# Antibody Fv variants against a DUF4326 domain-containing protein

Target, a DUF4326 domain-containing protein: MTPTRIQRRRTKGWRMPDGAIYVGRPTKWGNPFRPVFGDGEWWAQDENDVRYPLLFNNRDEALRKCVSLYWCELVQWTENRFRLPELSGHDLACWCPLDQPCHADVLLELANHEGTADDPQH

Starting Fv, with heavy (H:) and light (L:) chains each numbered sequentially: VH: QVQLQESGAGLVKPSETLSLTCGVAGGSESGYVWSWIRQPPGKGLEWIGEIISNGYTKYNPSLKSRVTISVDTSKSQFSLKLSSVTAADTAVYYCARRDRILGGRPRKDYWGQGTLVTVSS VL: DIQMTQSPSILSASVGDRVTITCRASQSSYSLYAWYQQKPGKAPTLVIYDSSNLASGVPSRFSGTESGTEFTLTISSLQPDDFATYYCQQLRPKSITFGQGTKLEIK

Here is the predicted structure of the unmutated complex.
């Protein structure tokens, strides 16, 4: 069974599937970069309220940048890169709708591909 | 102030192993990405691969079968070995370090000056 | 597999001109993009990272944009020091790809 992203929901009766791991905030896997609307434009913003200067036409483009920042700048630079094997083989849950960019897609790729040997031969 | 310097043999015979070392001065050790990039004379840049301080590597898929990158933190050095070389591997070889962006700070790259390695009989 | 196509290959311009160099990814991805400047006999230097952020010490006449799979470097008023070869770079967690380069020459 190939691991997939699932959307966590607040609807009545929804339950986390067995074996799924929630990867949203406030877990260590959460994406601190978020899309924000300000000054008439969309931005990517970090947890310190620093806006990245690239302007976006809409929220989905800003969200894509937030996911790119998560993948390329954050995961490689934190202890979380050594914990990616914990996610291997598990469905990953986040609040993001399945038709939107989500950092869980990044985690699925990193945890379940050849590159999950991110953990060097220690 | 970080400075990088490539060293190694400038001439390598076909079928042998190209071996380079990058010495690092003035840097702190954790959280960095250490890279090798090459440029054949008159041509563009080609990323060879990279390593982080815990030994995890990534390689250009076209070179992966012939490349080994390693780090020696005790000597502040990282190295490149490229096996089974041909004339197509003649290039200027650069080592580089990519620093992390912190709280909106500008990213800093540090590159060595490059060293020409010629593969010839 | 993602390829980067950079255009033009050669751009002739005069001091004071506004110039734009374009790089296009063959498909969309969660990547970061950078631009490097290289002068003959020298190592490349970072100009733009994350598509639009100026690297340390880079003049404000340089700017970068990203839209879909298209990435641009613009120099608003070309200076003599700006004549060089420019490379776009796509950074992915598992690989890095450079464009083939654009030589910016004095007209």
């Amino acid at each position: 069974m190939t691991p997939t992203r699932i959307q966590r929901r607040r609807t009545k009766g929804w339950r986390m599937p067995d074996g799924a791991i929630y990867v949203g905030r406030p877990t260590k896997w959460g994406n601190p970069f978020r899309p924000v609307f300000g000054d008439g434009e969309w931005w990517a913003q970090d947890e310190n309220d620093v806006r990245y200067p690239l302007l976006f036409n809409n929220r989905d483009e800003a969200l894509r940048k937030c996911v790119s920042l998560y993948w390329c700048e954050l995961v490689q630079w934190t202890e979380n890169r050594f914990r990616l094997p914990e996610l291997s083989g598990h469905d990953l849950a986040c609040w993001c709708p399945l038709d939107q960019p989500c950092h869980a897609d990044v985690l699925l790729e990193l945890a379940n591909h050849e590159g999950t040997a991110d953990d060097p031969q220690h | 102030q970080v400075q990088l310097q490539e060293s190694g043999a400038g001439l390598v015979k076909p079928s042998e192993t190209l071996s380079l070392t990058c010495g690092v001065a003035g840097g702190s050790e954790s959280g960095y990405v250490w890279s090798w990039i090459r440029q054949p004379p008159g041509k563009g840049l080609e990323w060879i691969g990279e390593i982080i301080s815990n030994g995890y590597t990534k390689y250009n898929p076209s070179l992966k079968s012939r490349v080994t990158i390693s780090v020696d933190t005790s000597k502040s050095q990282f190295s490149l070995k490229l096996s089974s070389v041909t004339a197509a591997d003649t290039a200027v070889y650069y080592c580089a370090r990519r620093d992390r962006i912190l709280g909106g700070r500008p990213r800093k790259d540090y590159w060595g000056q490059g060293t020409l390695v010629t593969v010839s009989s | 597999d993602i390829q980067m196509t950079q255009s033009p290959s050669i751009l002739s311009a005069s001091v004071g001109d506004r110039v734009t160099i374009t790089c296009r990814a063959s498909q969309s991805s969660y990547s970061l993009y950078a631009w490097y400047q290289q002068k003959p006999g020298k190592a490349p230097t970072l100009v733009i990272y994350d598509s639009s952020n100026l690297a340390s010490g880079v003049p404000s006449r340089f700017s970068g944009t990203e839209s879909g799979t298209e990435f641009t470097l613009t120099i608003s008023s070309l200076q003599p020091d700006d004549f060089a070869t420019y490379y776009c770079q796509q950074l992915r967690p598992k690989s890095i790809t450079f464009g083939q380069g654009t030589k910016l020459e004095i007209k």

All structures here are computed, so every effect on binding is a prediction rather than a measurement.

## H:V33M/L:Y30R

With H:V33M/L:Y30R, the design ranks far worse than the starting Fv, which remains the template for further edits. In the template, H:Val33 rests on target Trp77, and L:Tyr30 in CDR-L1 lies against target Arg64, Val67, Ser68, Trp71 and Pro101. Arginine may suit this partly nonpolar patch poorly, but the variant has no reliable modelled placement and neither edit is isolated.

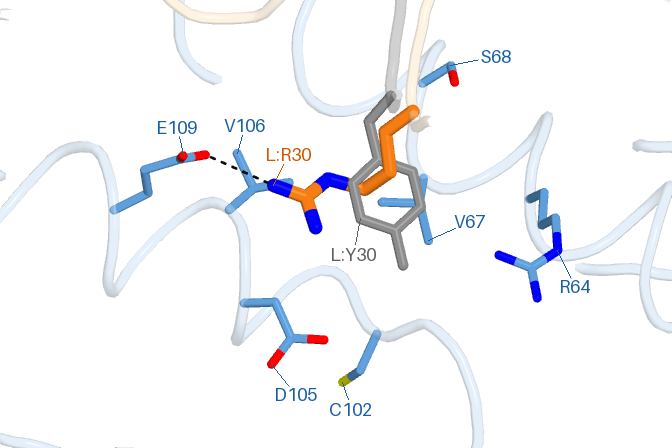
L:Y30R, with the old side chain in gray, the new one in orange, and target residues including Arg64, Val67 and Ser68 in blue. These views use one predicted model apiece and draw its polar contacts as dashes; the text counts only contacts that most of the models share.

## L:Y30I/L:L91H

Computed binding goes down sharply with L:Y30I/L:L91H. The first edit takes the aromatic ring away from the target helix, and the second puts a polar histidine where CDR-L3 leucine touched target Cys72. Either could spoil the packing, though the new complex is too uncertain to tell.

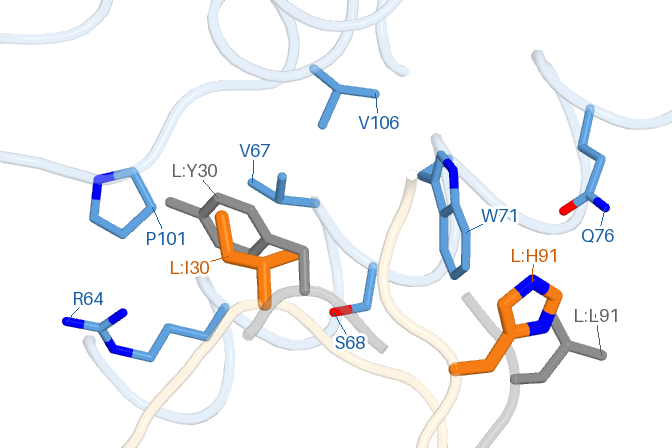
L:Y30I/L:L91H with target Arg64, Ser68, Trp71 and Gln76.

## H:G31L/L:L32D

The pair H:G31L/L:L32D is predicted to be harmful. H:Gly31 only grazes target Trp77, whereas L:Leu32 sits against target Ser68, Leu69, Cys72 and Glu73. No dependable arrangement emerges for the variant, but an aspartate there would plausibly lose nonpolar contact and repel the glutamate.

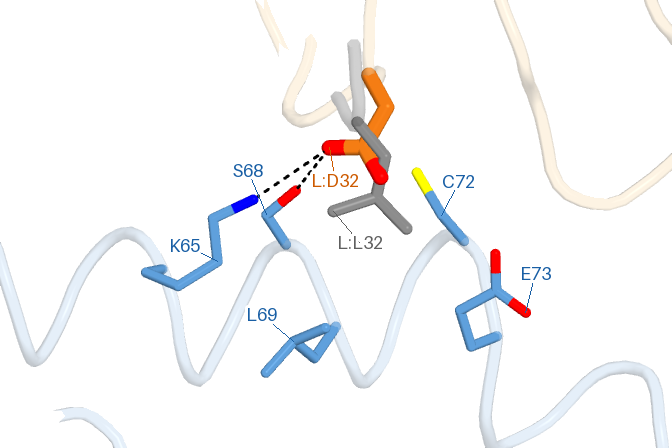
L:L32D beside target Ser68, Leu69, Cys72 and Glu73.

## L:Y30P

On its own, L:Y30P ranks worse than the template. Proline cannot cover the surface that tyrosine spans from target Arg64 to Trp71, and it restricts the loop backbone. Both explanations are inferences, since the variant's position on the target is unresolved.

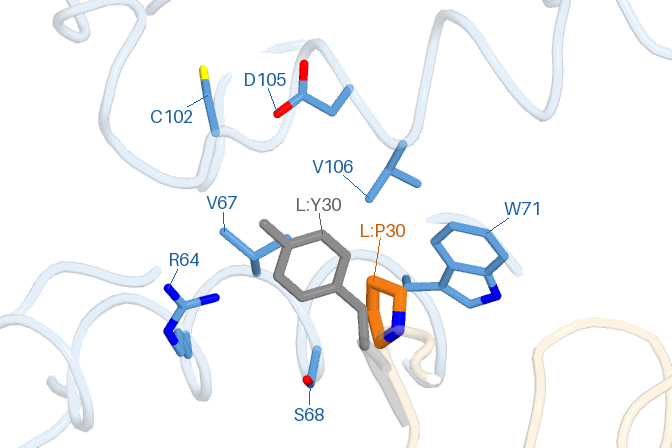
L:Y30P near target Arg64, Val67, Ser68 and Trp71.

## L:S31T

L:S31T is predicted to be harmless but brings no gain, so the template keeps serine. The backbone hydrogen bond between L:Ser31 and target Ser68 gives way to faint contact with target Lys65 and Ser68. Elsewhere, H:Leu102 meets target Phe33, which may compensate.

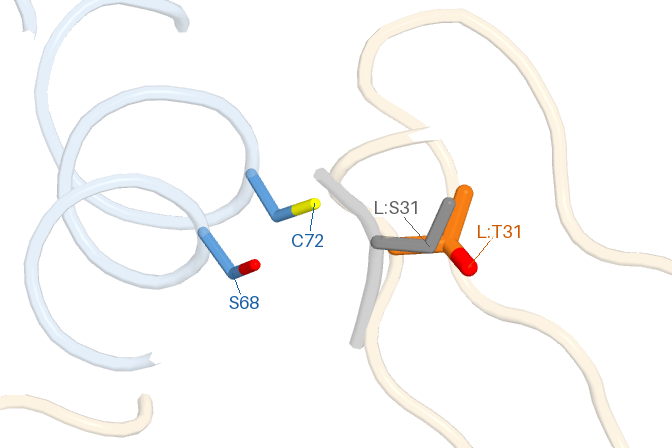
L:S31T with target Ser68 and Cys72.

## H:I52T/L:Y30G

The H:I52T/L:Y30G design ranks far worse. H:Ile52 in CDR-H2 scarcely reaches target Arg81, while glycine at L:30 removes an entire, extensively packed side chain. That makes the light-chain edit the likelier cause, although the edits come together and yield no trustworthy complex.

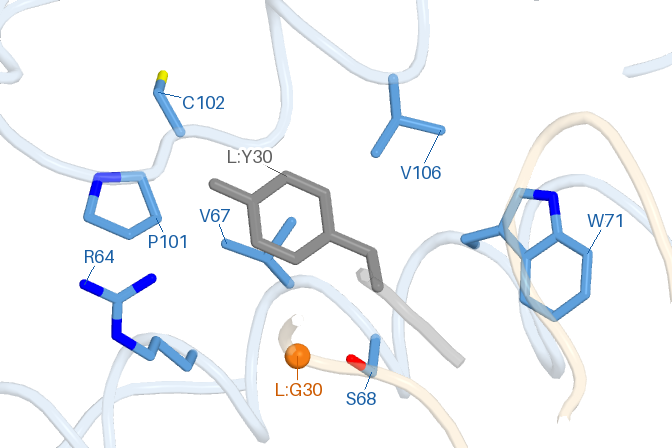
L:Y30G facing target Arg64, Val67, Trp71 and Pro101.

## H:K58S/L:Y30L

H:K58S/L:Y30L leaves computed binding about level and is not carried forward. H:Lys58 only brushes target Gln76, and serine makes no lasting contact. L:Leu30 still covers target Arg64, Ser68 and Trp71 and adds a backbone hydrogen bond to Ser68, but misses Val67 and Pro101. L:Arg92 gains contact with target Trp71 as L:Asn53 leaves target Pro53. In this setting, the gains and losses appear to balance.

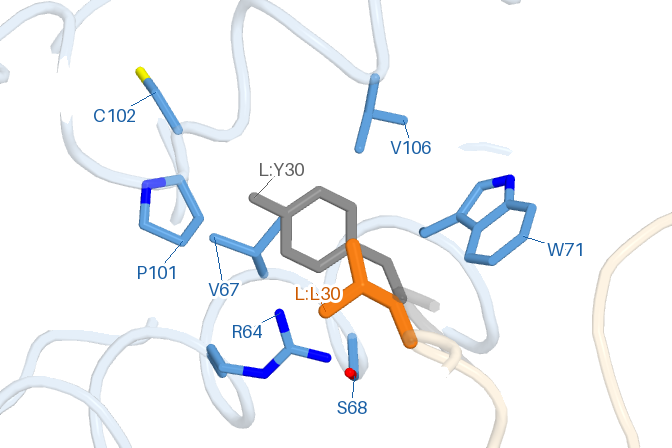
L:Y30L among target Arg64, Val67, Ser68, Trp71 and Pro101.

## L:R92D

L:R92D ranks far better and becomes the template. Arginine at this CDR-L3 position has no consistent partner, whereas aspartate lies against target Trp71 and hydrogen-bonds to it. The heavy chain also engages more: H:Tyr56 hydrogen-bonds to target Arg81, H:Leu102 meets target Phe33, and the H:Gly103 backbone bonds to target Tyr52. L:Leu32 loses contact with target Glu73. A carboxylate is a natural acceptor for the tryptophan NH, but the distant gains suggest that the short, acidic side chain also lets the whole Fv settle better.

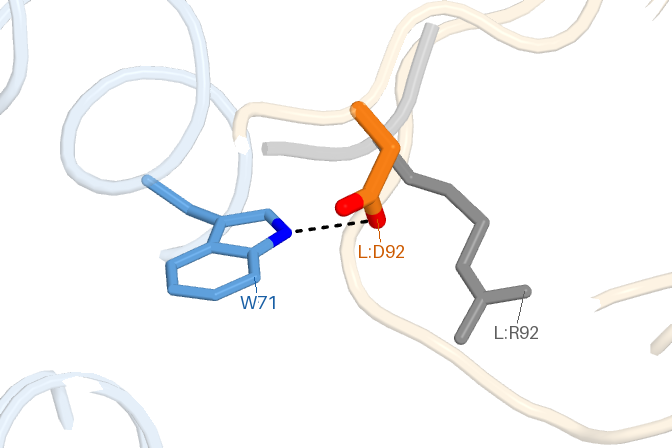
L:R92D next to target Trp71.

## L:Y30L

Made alone on the new template, L:Y30L sends computed binding down steeply. Here L:Tyr30 also reaches target Val106 and already has the backbone hydrogen bond to target Ser68. Leucine keeps that bond but gives up target Val67, Pro101 and Val106. Target Tyr52 switches partners from H:Gly103 to L:Asp50, and H:Tyr56 picks up target Phe82. Leucine was tolerated alongside H:K58S on the earlier template, so its cost seems to depend on the surrounding interface.

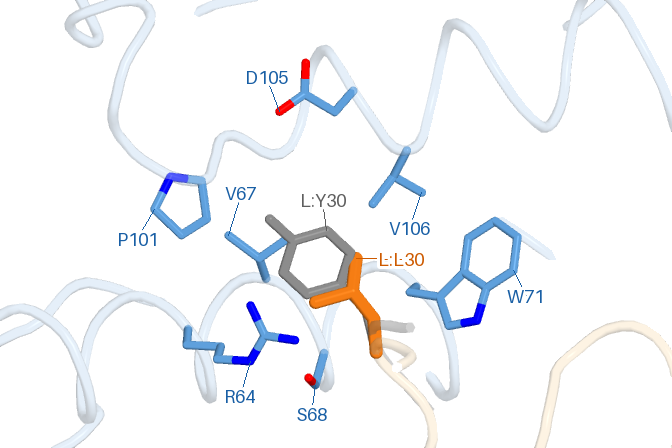
L:Y30L with target Val67, Ser68, Trp71, Pro101 and Val106.

## L:S52I

The L:S52I design ranks about the same, and the template is unchanged. Isoleucine in CDR-L2 packs against target Leu54, where serine only skimmed Leu54 and Leu55. H:Tyr56 gains target Phe82, while L:Asp92 loses its hydrogen bond to target Trp71. The added nonpolar contact brings no evident net benefit.

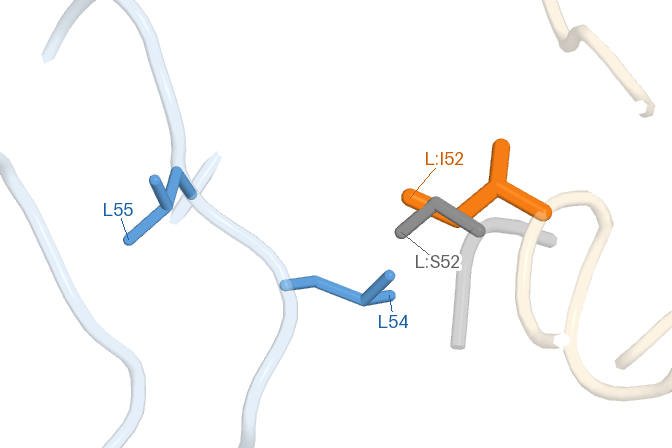
L:S52I beside target Leu54 and Leu55.

## H:L102Y/L:K94I

H:L102Y/L:K94I is predicted to be helpful, and both edits enter the template. In CDR-H3, H:Leu102 touched target Phe33 and Glu73. Tyrosine keeps the Phe33 contact, hydrogen-bonds to target Glu47 and makes a backbone bond to Glu73. In CDR-L3, L:Ile94 forfeits the lysine's salt bridge with target Glu109, but stays against Trp71 and Glu109 and reaches His113. Either edit could supply the gain, which comes despite the loss of the hydrogen bond between L:Asp92 and target Trp71.

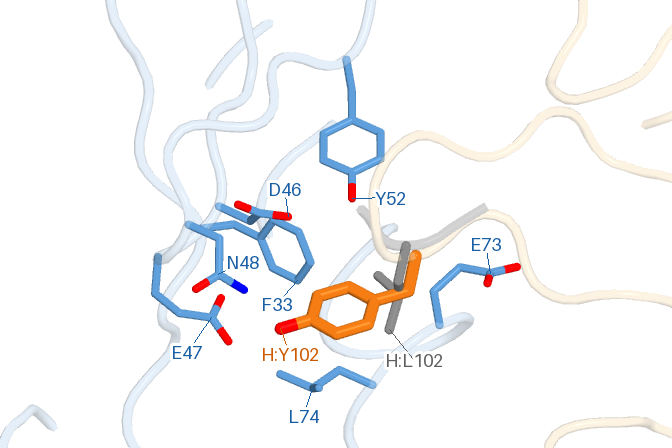
H:L102Y among target Phe33, Glu47, Tyr52 and Glu73.

## L:I94Y

Computed binding holds roughly steady with L:I94Y, so isoleucine stays. Tyrosine hydrogen-bonds to target Glu109, adds Leu110 and keeps His113, but leaves Trp71. L:Asn53 and L:Leu91 gain contact with target Leu54 and Cys72 respectively, while the salt bridge from L:Asp50 to target Lys65 disappears. This looks like an even exchange.

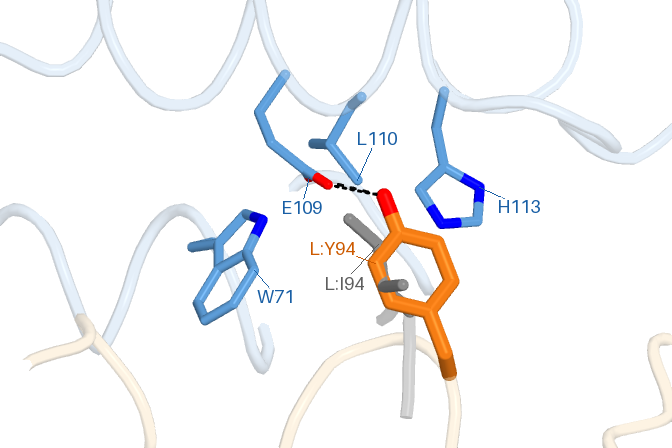
L:I94Y with target Trp71, Glu109, Leu110 and His113.

## H:Y102F/L:D92L

With H:Y102F/L:D92L, the design ranks worse. Lacking the hydroxyl, H:Phe102 loses the bond to target Glu47. It packs against target Phe33 and Leu74, and its backbone bond moves from Glu73 to Tyr52. L:Leu92 still touches target Trp71 but carries no charge. The Fv shifts, bringing CDR-H2 into new hydrogen bonds with target Glu79 and Cys72 while the light chain sheds contacts with target Lys65, Cys72 and His113. One or both of the removed polar groups may help hold the orientation.

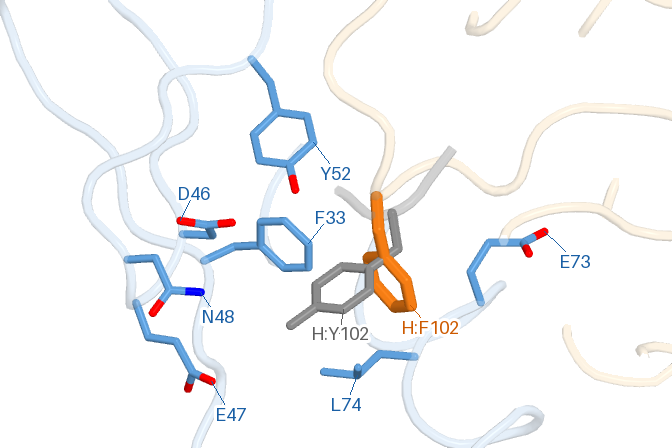
H:Y102F near target Phe33, Glu47, Tyr52 and Leu74.

## H:G55D

Computed binding goes up with H:G55D, which joins the template. Glycine at this CDR-H2 position has no stable contact, whereas aspartate forms a salt bridge with target Arg81. H:Tyr56 also meets target Gln76, and H:Ile101 meets target Leu69. The likely benefit is a complementary charge added without sacrificing an existing contact.

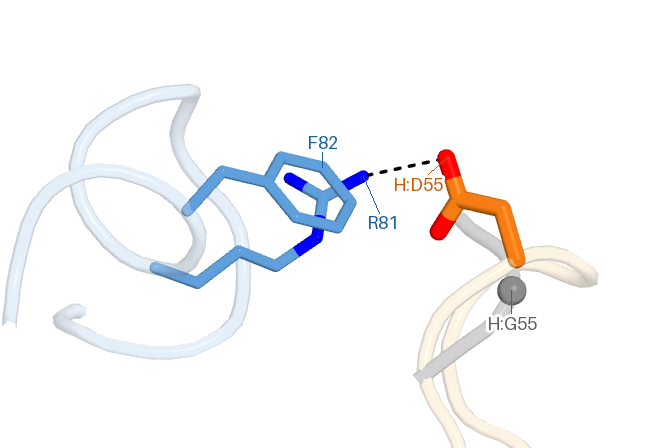
H:G55D beside target Arg81 and Phe82.

## L:Y30F/L:I94R

L:Y30F/L:I94R is predicted to be harmful. L:Phe30 reproduces the tyrosine's contacts. L:Arg94 keeps target Trp71 and forms a salt bridge with Glu109, but abandons Leu110 and His113, and H:Arg100 no longer packs against target Glu73. The salt bridge may not repay the lost packing, although a role for the missing hydroxyl at L:30 cannot be excluded.

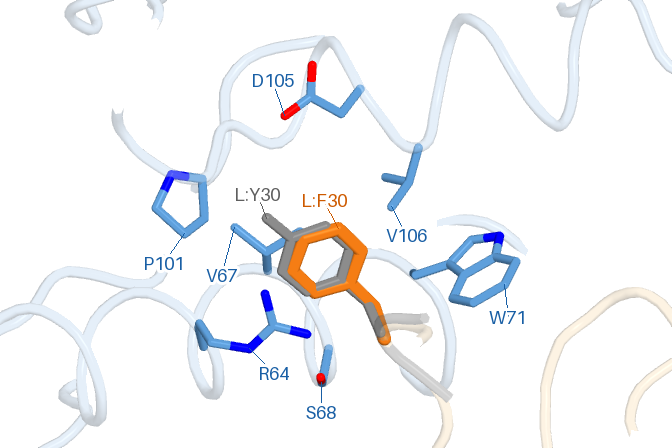
L:Y30F among target Arg64, Val67, Trp71, Pro101 and Val106.

## H:Y102H/L:Y30M

The combination H:Y102H/L:Y30M ranks far worse than the template. H:His102 loses the tyrosine's contacts with target Phe33, Glu47, Glu73 and Leu74, and merely grazes Tyr52. L:Met30 lies against target Val67, Asp105 and Val106, with its backbone bond moved from Ser68 to Trp71. L:Asp92 leaves target Trp71 and approaches the like charge of Glu109, while H:Ile101 and H:Gly103 lose target Leu69 and Tyr52 respectively. Both sites are disturbed, so neither edit alone can be blamed.

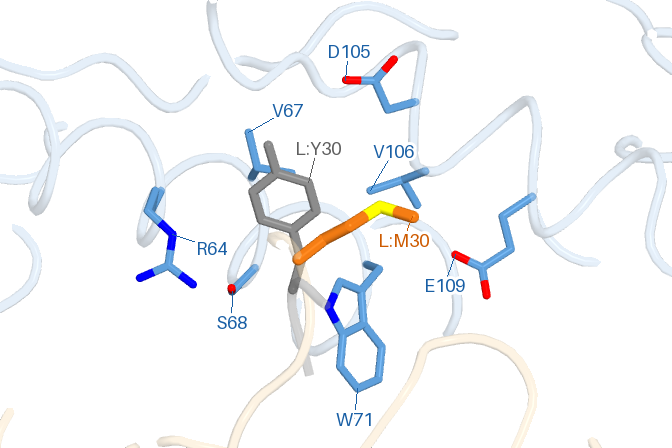
L:Y30M with target Val67, Trp71, Asp105 and Val106.

## H:G55D/H:L102Y/L:R92D/L:K94I

The best design overall carries these edits and ranks far better than the starting Fv, with a confidently modelled interface.

Its sequence: VH: QVQLQESGAGLVKPSETLSLTCGVAGGSESGYVWSWIRQPPGKGLEWIGEIISNDYTKYNPSLKSRVTISVDTSKSQFSLKLSSVTAADTAVYYCARRDRIYGGRPRKDYWGQGTLVTVSS VL: DIQMTQSPSILSASVGDRVTITCRASQSSYSLYAWYQQKPGKAPTLVIYDSSNLASGVPSRFSGTESGTEFTLTISSLQPDDFATYYCQQLDPISITFGQGTKLEIK

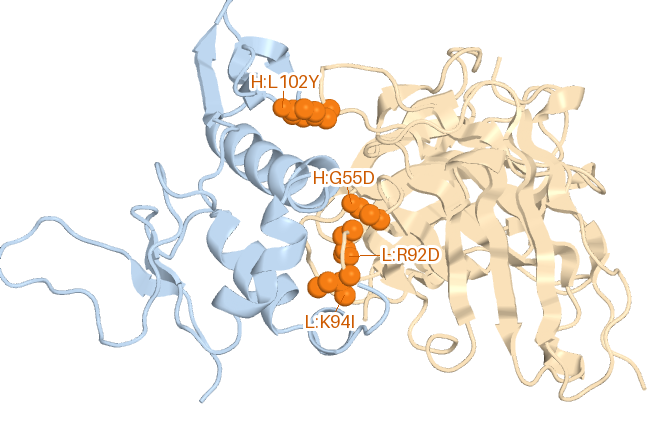
The whole complex, with the target in pale blue, the Fv in pale orange and the side chains of H:G55D/H:L102Y/L:R92D/L:K94I as orange spheres.

## What the target wants from a binder

The predictions favor broad light-chain packing around target Trp71. Tyrosine is the best-supported residue at L:30, where its ring spans that helix and reaches target Pro101 and Val106. At L:92, a short, acidic aspartate is strongly preferred to arginine. At L:94, isoleucine and tyrosine serve about equally against target Glu109 and His113.

On the heavy chain, the predictions favor aspartate at H:55, opposite target Arg81. Tyrosine at H:102 offers a ring to target Phe33 and a hydroxyl to Glu47, though the evidence comes only from paired edits. The unchanged H:Val33, H:Ile52 and H:Arg100 gather around target Trp77.

The clearest edits to avoid are proline at L:30 and, once L:Asp92 is present, leucine there. Other replacements of L:Tyr30, polar residues at L:32 or L:91, leucine at L:92, arginine at L:94, and phenylalanine or histidine at H:102 all occur in lower-ranking pairs, so they deserve caution even though their separate effects are unknown.